# Side-chain recognition between a nanobody and toxin Doc

The target is toxin Doc from the Terrabacteria group: MIYLTLDELVHVAERTLGGKVEVRDYGLLEAAVARPRASVFGGDAYPDLKAKTAALLHSLARNHALVDGNKRLALAATIAFLGVNGRRLTFSNDEAYDFIIAVATGDLDDVAAIAARIRDSIEPR

The starting nanobody, numbered sequentially rather than by an antibody scheme, is: QLQLVESGGGLVQAGGSMRLSCAASRNIALDIIGWHRQAPGKQRELVAKIEGTDTDYADSVKGRFTISRDNTKNTVYLQMNSLKVEDTAVYYCAAHDSSTQKTYWGQGTQVTVSS

Structure prediction before any mutation:
């Protein structure tokens, strides 16, 4: 399992948003990038790639760490995290957009449900 | 910034049932919620946890305890059936805020199972 660092997440944001990133709260970025390896109540909160990816996506889409571009970062970071772990999304561009919007608005707000959707939509790269 | 208040504890005979409640001061639908217990002279242990609809239980309570939530009341429940003397402990509700990685604890409620 290969995890993104905060510096790598910021680099992803810079590439995605075409320049300097306006960060509202670096602590929220740090919390989001740490979530995939979180230990909660003495155990690994997210035991596999799908659950870890869902946790990362959920935090980035919902915690408003950036002034602007949170949804774009959430998708780009998801792709990057899956990619460094040997997987790719099978979504079309429209499906990926709809998925990220559903997570960001809370229409899809259960991390286990997000993970199930990711499980059904990834393949080896 | 999150307060948790447990209720429903007390004395119960072995083989009996009891339901604990944990009322939260805010919406906890997105939090990871756990029930823990601490028996005299022992370390506190996780009994059950819930995230969204996903639940998990300690082996010692599987099949006897059920965690559930009512998000409209900001309340989490622990239904305890087929109680044993070994279940005697102070039971604590905990909530982990995944967006900040902070964990909050209630004050606890005593459960005493008599033979």
């Amino acid at each position: 399992m290969i995890y993104l660092t905060l510096d790598e997440l910021v680099h992803v944001a810079e590439r995605t948003l075409g320049g300097k990133v306006e960060v509202r709260d670096y602590g929220l970025l740090e919390a989001a990038v740490a979530r995939p390896r979180a230990s909660v109540f003495g155990g690994d909160a997210y035991p596999d790639l799908k659950a870890k990816t869902a946790a990362l996506l959920h935090s980035l889409a919902r915690n408003h760490a950036l002034v602007d571009g949170n949804k774009r970062l959430a998708l780009a970071a998801t792709i990057a995290f899956l990619g460094v772990n040997g997987r790719r999304l099978t979504f079309s561009n429209d499906e990926a957009y709809d998925f990220i919007i559903a997570v960001a608005t809370g229409d899809l707000d259960d991390v286990a449900a997000i993970a199930a959707r990711i499980r059904d939509s990834i393949e080896p790269r | 910034q999150l307060q948790l208040v447990e209720s429903g504890g007390g004395l119960v005979q072995a083989g009996g049932s009891m339901r604990l409640s944990c009322a939260a001061s805010r919406n906890i639908a997105l939090d990871i919620i756990g029930w823990h217990r601490q028996a005299p002279g022992k370390q506190r242990e996780l009994v059950a946890k819930i995230e969204g609809t996903d639940t998990d239980y300690a082996d010692s309570v599987k099949g006897r305890f059920t965690i559930s939530r009512d998000n409209t009341k900001n309340t989490v429940y622990l239904q305890m059936n087929s109680l044993k003397v070994e279940d005697t402990a102070v039971y604590y509700c905990a909530a982990h805020d995944s967006s900040t990685q902070k964990t909050y604890w209630g004050q606890g409620t005593q459960v005493t199972v008599s033979s």

All structures and binding effects described here come from computational prediction, not from measurement.

## CDR2 beside target residues 109 to 112

The first mutant carries D54S in the binder's CDR2, where Asp54 only grazes the target's Ala112. Put simply, D54S is predicted to make this binder stick to the target more tightly. Ser54 makes the same marginal contact, so direct packing does not explain the gain. It may help to remove a negative charge near a stretch of the target that already holds Asp109 and Asp110. This mutant becomes the current lead.

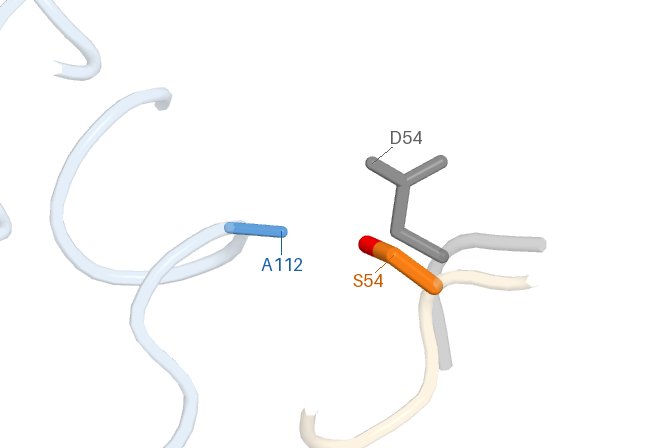
D54S beside the target's Ala112, with the old side chain in gray, the new one in orange and the target in blue. The close-ups each come from a single predicted structure, whose polar contacts are dashed; a bond that most other predictions lack is treated as absent in the text.

G52Q adds a side chain to the same loop at Gly52, which lightly brushes the target's Asp110. The change hurts predicted binding badly and is not kept. Gln52 lies against Asp110 and hydrogen-bonds to the target backbone at Asp109 and Val111, but the binder's neighboring Thr53 loses its backbone hydrogen bond to Asp110. Glycine probably permits a close approach or loop shape that glutamine disturbs, and the new bonds do not repay that cost.

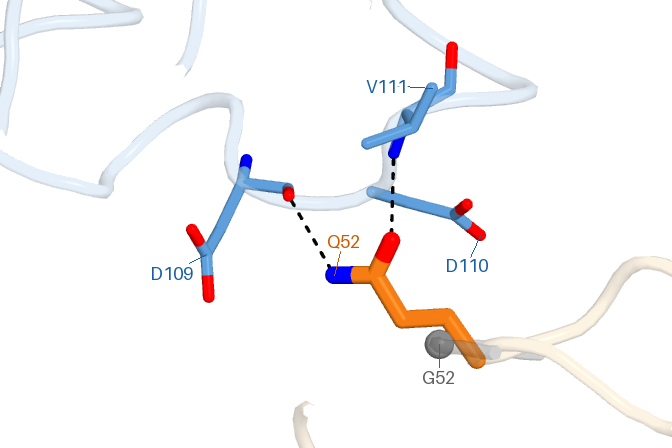
G52Q with the target's Asp109, Asp110 and Val111.

S54W puts the largest aromatic side chain in place of the binder's Ser54, which just reaches the target's Ala112. In the model, S54W seems to leave affinity essentially intact. Trp54 spreads across the target's Tyr46, Ala51, Val111, Ala112 and Ala115, yet the wider contact brings no clear benefit. That two such different uncharged residues fare alike suggests that losing the aspartate matters more than filling the space. The current lead keeps Ser54.

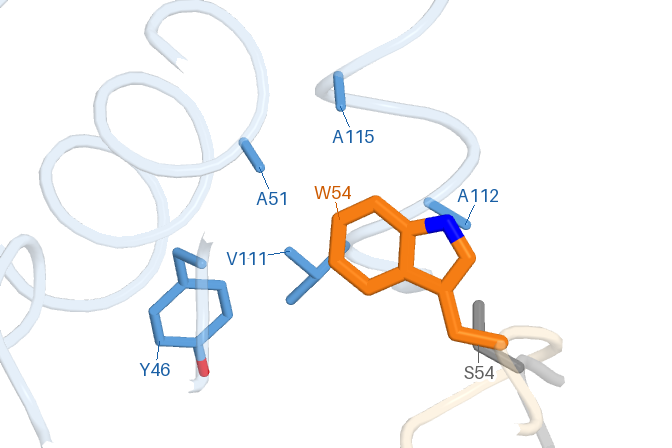
S54W with the target's Tyr46, Ala51, Val111, Ala112 and Ala115.

## CDR1 and CDR3 against the target's helices

In CDR1, L30K replaces a leucine that rests against the target's His58. Introduced into the binder, L30K gives a computed affinity that is roughly conserved. Lys30 sits near the target's Arg62, pairing two positive charges where there was a nonpolar contact. The contacts alone would suggest a penalty, but a flexible lysine may be able to turn its charge toward solvent. The change is not carried forward.

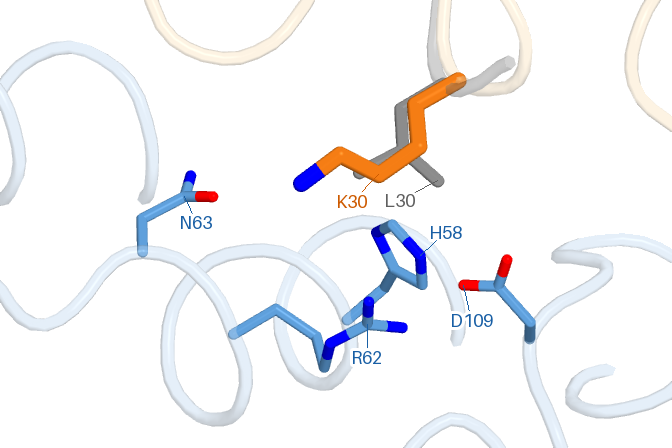
L30K with the target's His58, Arg62, Asn63 and Asp109.

Q101F alters CDR3 where Gln101 leans on Ala31 in a target helix. The variant's predicted engagement with the target fades sharply, and Gln101 stays. Phe101 touches more of the target, covering Ala31, Ala34, Arg35 and Ala38, so the extent of contact does not account for the loss. One possibility is that the rigid ring crowds the helix around Arg35, the salt-bridge partner of the binder's Glu51.

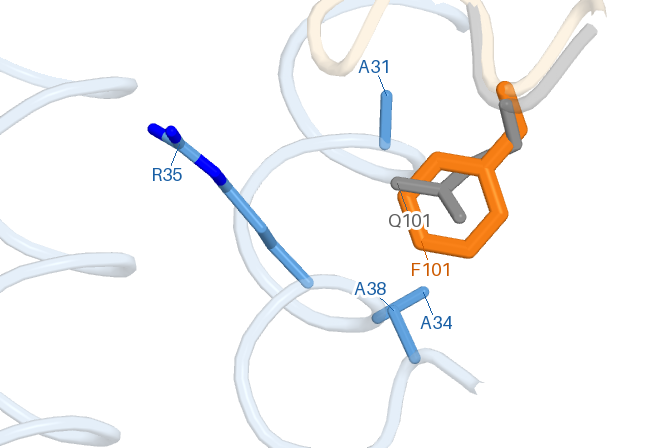
Q101F with the target's Ala31, Ala34, Arg35 and Ala38.

L30V shortens the binder's Leu30, the residue lying against the target's His58, while keeping it nonpolar. Put simply, the binder is expected to hold the target more tightly with L30V. Val30 still meets His58, so the contacts offer no obvious explanation. A compact, beta-branched side chain has fewer conformations to give up and may make the same contact at lower cost. L30V joins D54S in the current lead.

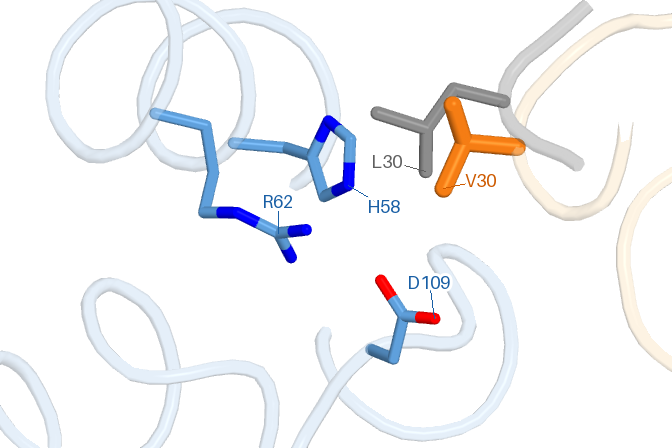
L30V with the target's His58, Arg62 and Asp109.

## Polar surfaces facing CDR2 and CDR3

G52R places a long, positive side chain at the binder's Gly52, which has only glancing contact with the target's Asp110. The change is predicted to hurt binding severely and is dropped. No reliable bound arrangement emerges, so no contacts can be assigned to Arg52. Although arginine could in principle pair with the nearby aspartates, this result and that of G52Q suggest that the loop needs glycine's small size or backbone freedom.

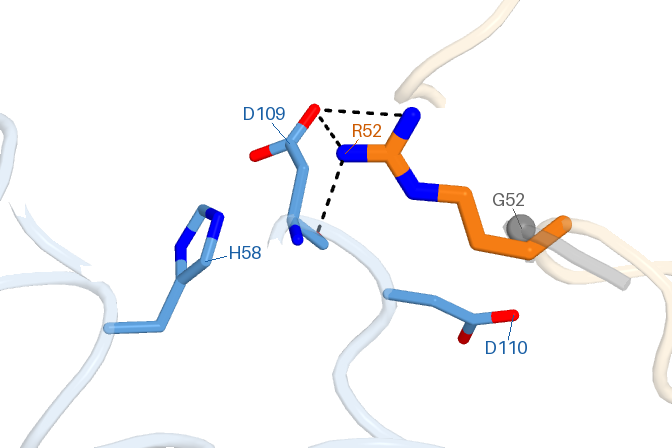
G52R with the target's His58, Asp109 and Asp110.

E51V changes Glu51 of CDR2, which forms a salt bridge with the target's Arg35, hydrogen-bonds to its Tyr46 and nestles against Tyr46 and Val111. E51V seems to diminish predicted affinity greatly. The mutant cannot be placed on the target with confidence. Valine has neither charge nor a side-chain hydrogen-bond acceptor, so the loss of both polar links is the likely cause. Glu51 is retained.

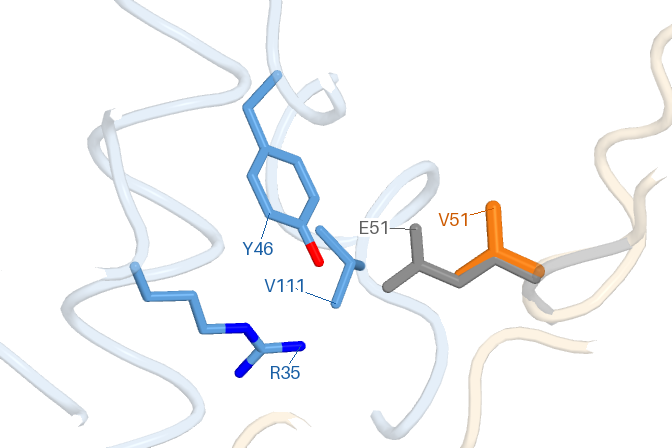
E51V laid onto the current lead's pose, with the target's Arg35, Tyr46 and Val111.

In CDR3, S99I replaces a serine that skims the target's Leu28, Ala31 and Asn63. Introduced into the binder, it gives a modelled affinity that is compromised. Ile99 remains only faintly in touch with Leu28 and Ala31 and no longer reaches Asn63. The larger hydrophobic group probably stays largely exposed, in a setting better suited to a small polar residue. The current lead keeps Ser99.

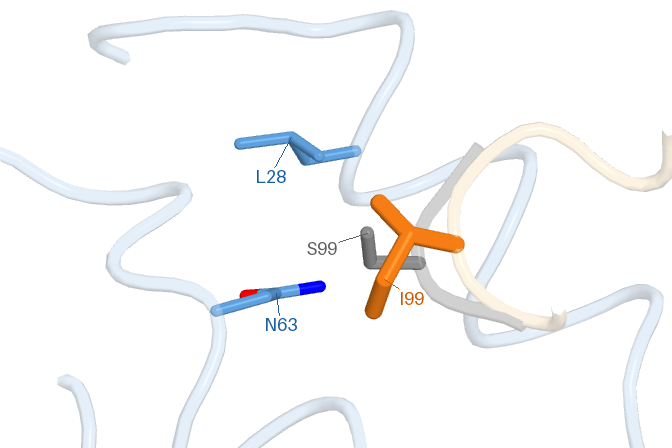
S99I with the target's Leu28 and Asn63.

T53G removes the side chain from Thr53 of CDR2, which fits against the target's Asp110 and hydrogen-bonds to it through both backbone and side chain. The variant's engagement with the target likely fades, according to the prediction. Gly53 keeps the backbone bond but loses the hydroxyl bond and the packing, which suggests that the threonine side chain contributes in its own right. The change is set aside.

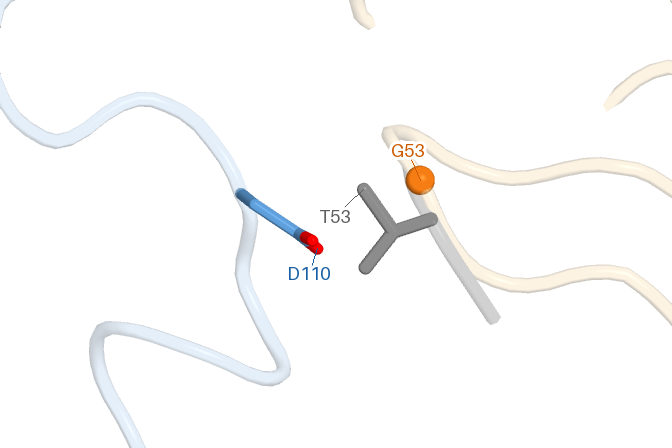
T53G with the target's Asp110.

T53D instead gives a carboxylate to the binder's Thr53, the hydrogen-bonding partner of the target's Asp110. Put simply, T53D is predicted to make this binder stick far less tightly. Asp53 makes neither hydrogen bond and brings its negative charge close to that of Asp110. Repulsion on top of the lost bonds would explain why aspartate costs more than glycine does. Thr53 stays.

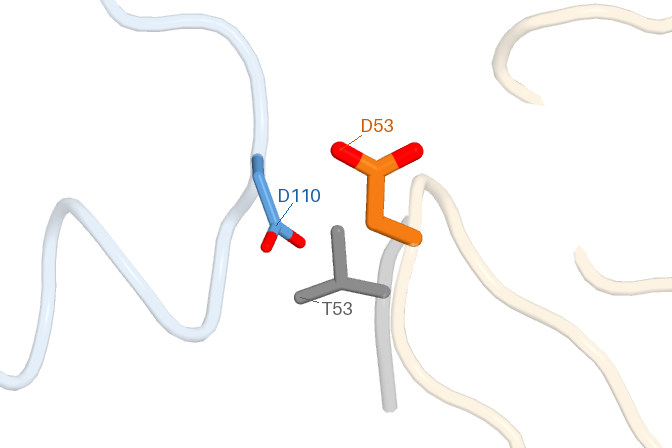
T53D with the target's Asp110.

E51L substitutes a nonpolar residue of similar size for the binder's Glu51, with its polar links to the target's Arg35 and Tyr46 and its contact with Val111. The change greatly hurts computed binding and is not adopted. As with valine, the model finds no dependable placement for the binder. Since the longer leucine does not rescue the interaction, the position probably depends on the carboxylate more than on bulk.

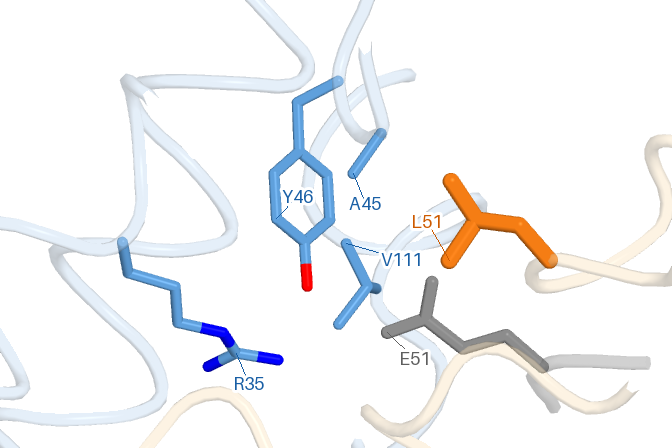
E51L with the target's Arg35, Ala45, Tyr46 and Val111.

## Around the target's Val40 and Phe41 loop

A94L enlarges Ala94 at the base of CDR3. This alanine contacts the target's Phe41, as do the binder's Ile32, His36, Leu46 and Lys49. A94L seems to diminish modelled affinity drastically, and no trustworthy complex is obtained. These binder residues appear to form a pocket for the phenyl ring, and leucine probably takes up room that the ring needs. Ala94 remains in the current lead.

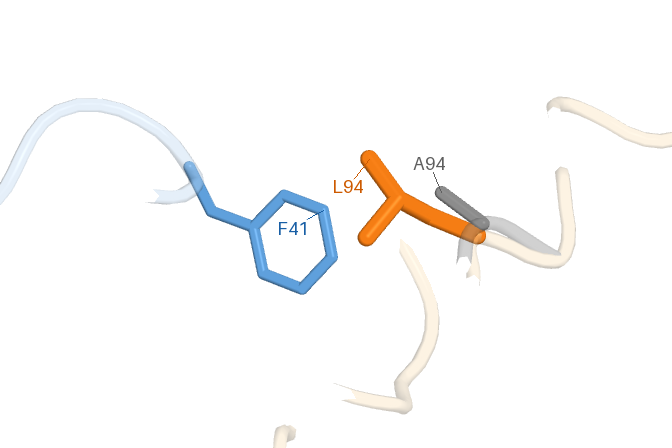
A94L laid onto the current lead's pose, with the target's Phe41.

I32V trims one carbon from Ile32 of CDR1, which sits against the target's Val40 and Phe41. Introduced into the binder, I32V gives a lower predicted affinity. Val32 keeps both partners, and the binder's His96 now also meets Phe41, so no lost partner explains the decline. The shorter side chain may simply fit less snugly against the two hydrophobic residues. Ile32 is kept.

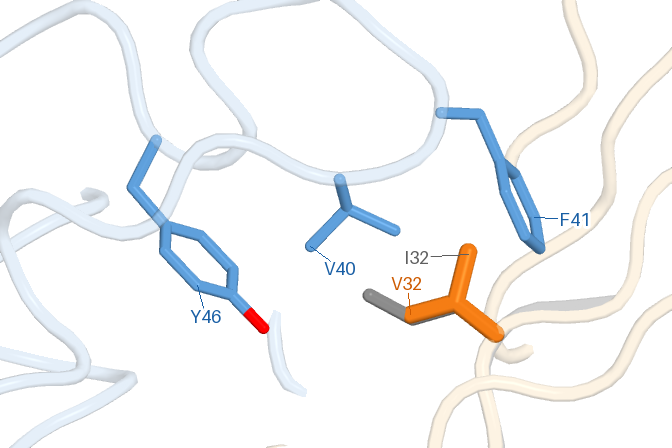
I32V with the target's Val40, Phe41 and Tyr46.

S98F puts an aromatic ring at Ser98 of CDR3, a residue that lies against the target's Arg35. The variant's predicted engagement with the target intensifies greatly. Phe98 keeps the Arg35 contact and extends to the target's Val40 and Tyr46, while the binder's Thr103 gains a contact with Phe41. The ring probably covers a surface that serine leaves open, with arginine, valine and tyrosine all offering suitable packing partners. S98F is added to the current lead.

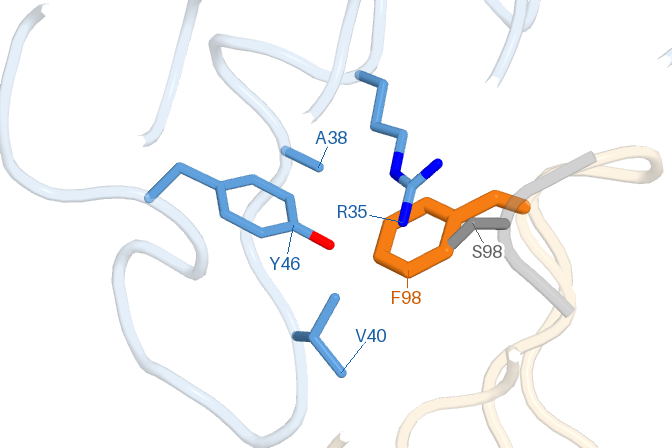
S98F with the target's Arg35, Ala38, Val40 and Tyr46.

A94I introduces a beta-branched side chain where the binder's Ala94 meets the target's Phe41. Put simply, A94I is expected to make this binder grip the target much less tightly. Ile94 still contacts Phe41, and the binder's His96 comes into contact with the ring too. Together with A94L, the result suggests an overfilled pocket, in which Phe41 can be touched without being well seated. The change is not retained.

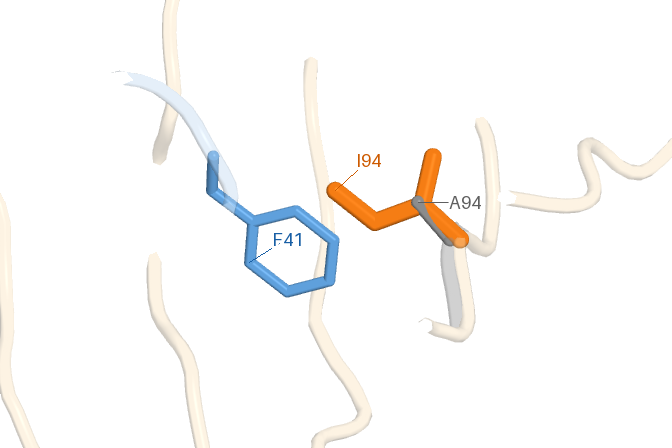
A94I with the target's Phe41.

## The interface as a whole

The best design of the series is D54S+L30V+S98F. Its predicted binding is far better than that of the starting nanobody, and its interface is modelled with confidence.

Its sequence is: QLQLVESGGGLVQAGGSMRLSCAASRNIAVDIIGWHRQAPGKQRELVAKIEGTSTDYADSVKGRFTISRDNTKNTVYLQMNSLKVEDTAVYYCAAHDFSTQKTYWGQGTQVTVSS

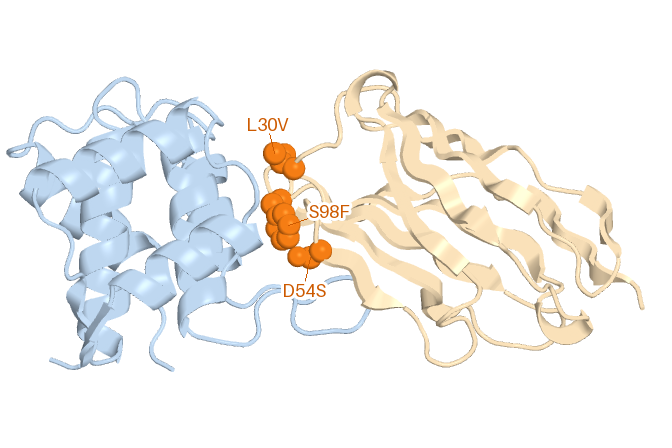
The whole complex of D54S+L30V+S98F, with the target in pale blue, the binder in pale orange and the side chains that differ from the start as orange spheres.

The predictions favor a binder that fits closely around the target's Val40 and Phe41. On the binder, Ile32, His36, Leu46, Lys49, Ala94 and Thr103 surround the phenyl ring, and His96 meets the valine. Position 94 does best small, while position 32 prefers isoleucine to the shorter valine. An aromatic ring at binder position 98, spanning the target's Arg35, Val40 and Tyr46, gives the largest predicted gain.

The favored polar contacts come from CDR2: a carboxylate at position 51 for the target's Arg35 and Tyr46, and threonine at 53 for its Asp110, with glycine between them. Elsewhere on the binder, the models prefer an uncharged residue at 54, a compact valine at 30 against the target's His58, and the polar Ser99 and Gln101.

The predictions argue against acidic residues at binder positions 53 and 54, nonpolar replacements at 51, long side chains at 52, and hydrophobic bulk at 94, 99 or 101. Added contact alone is a poor guide on this target, where a larger side chain appears to help only if it has room and leaves the neighboring interactions intact.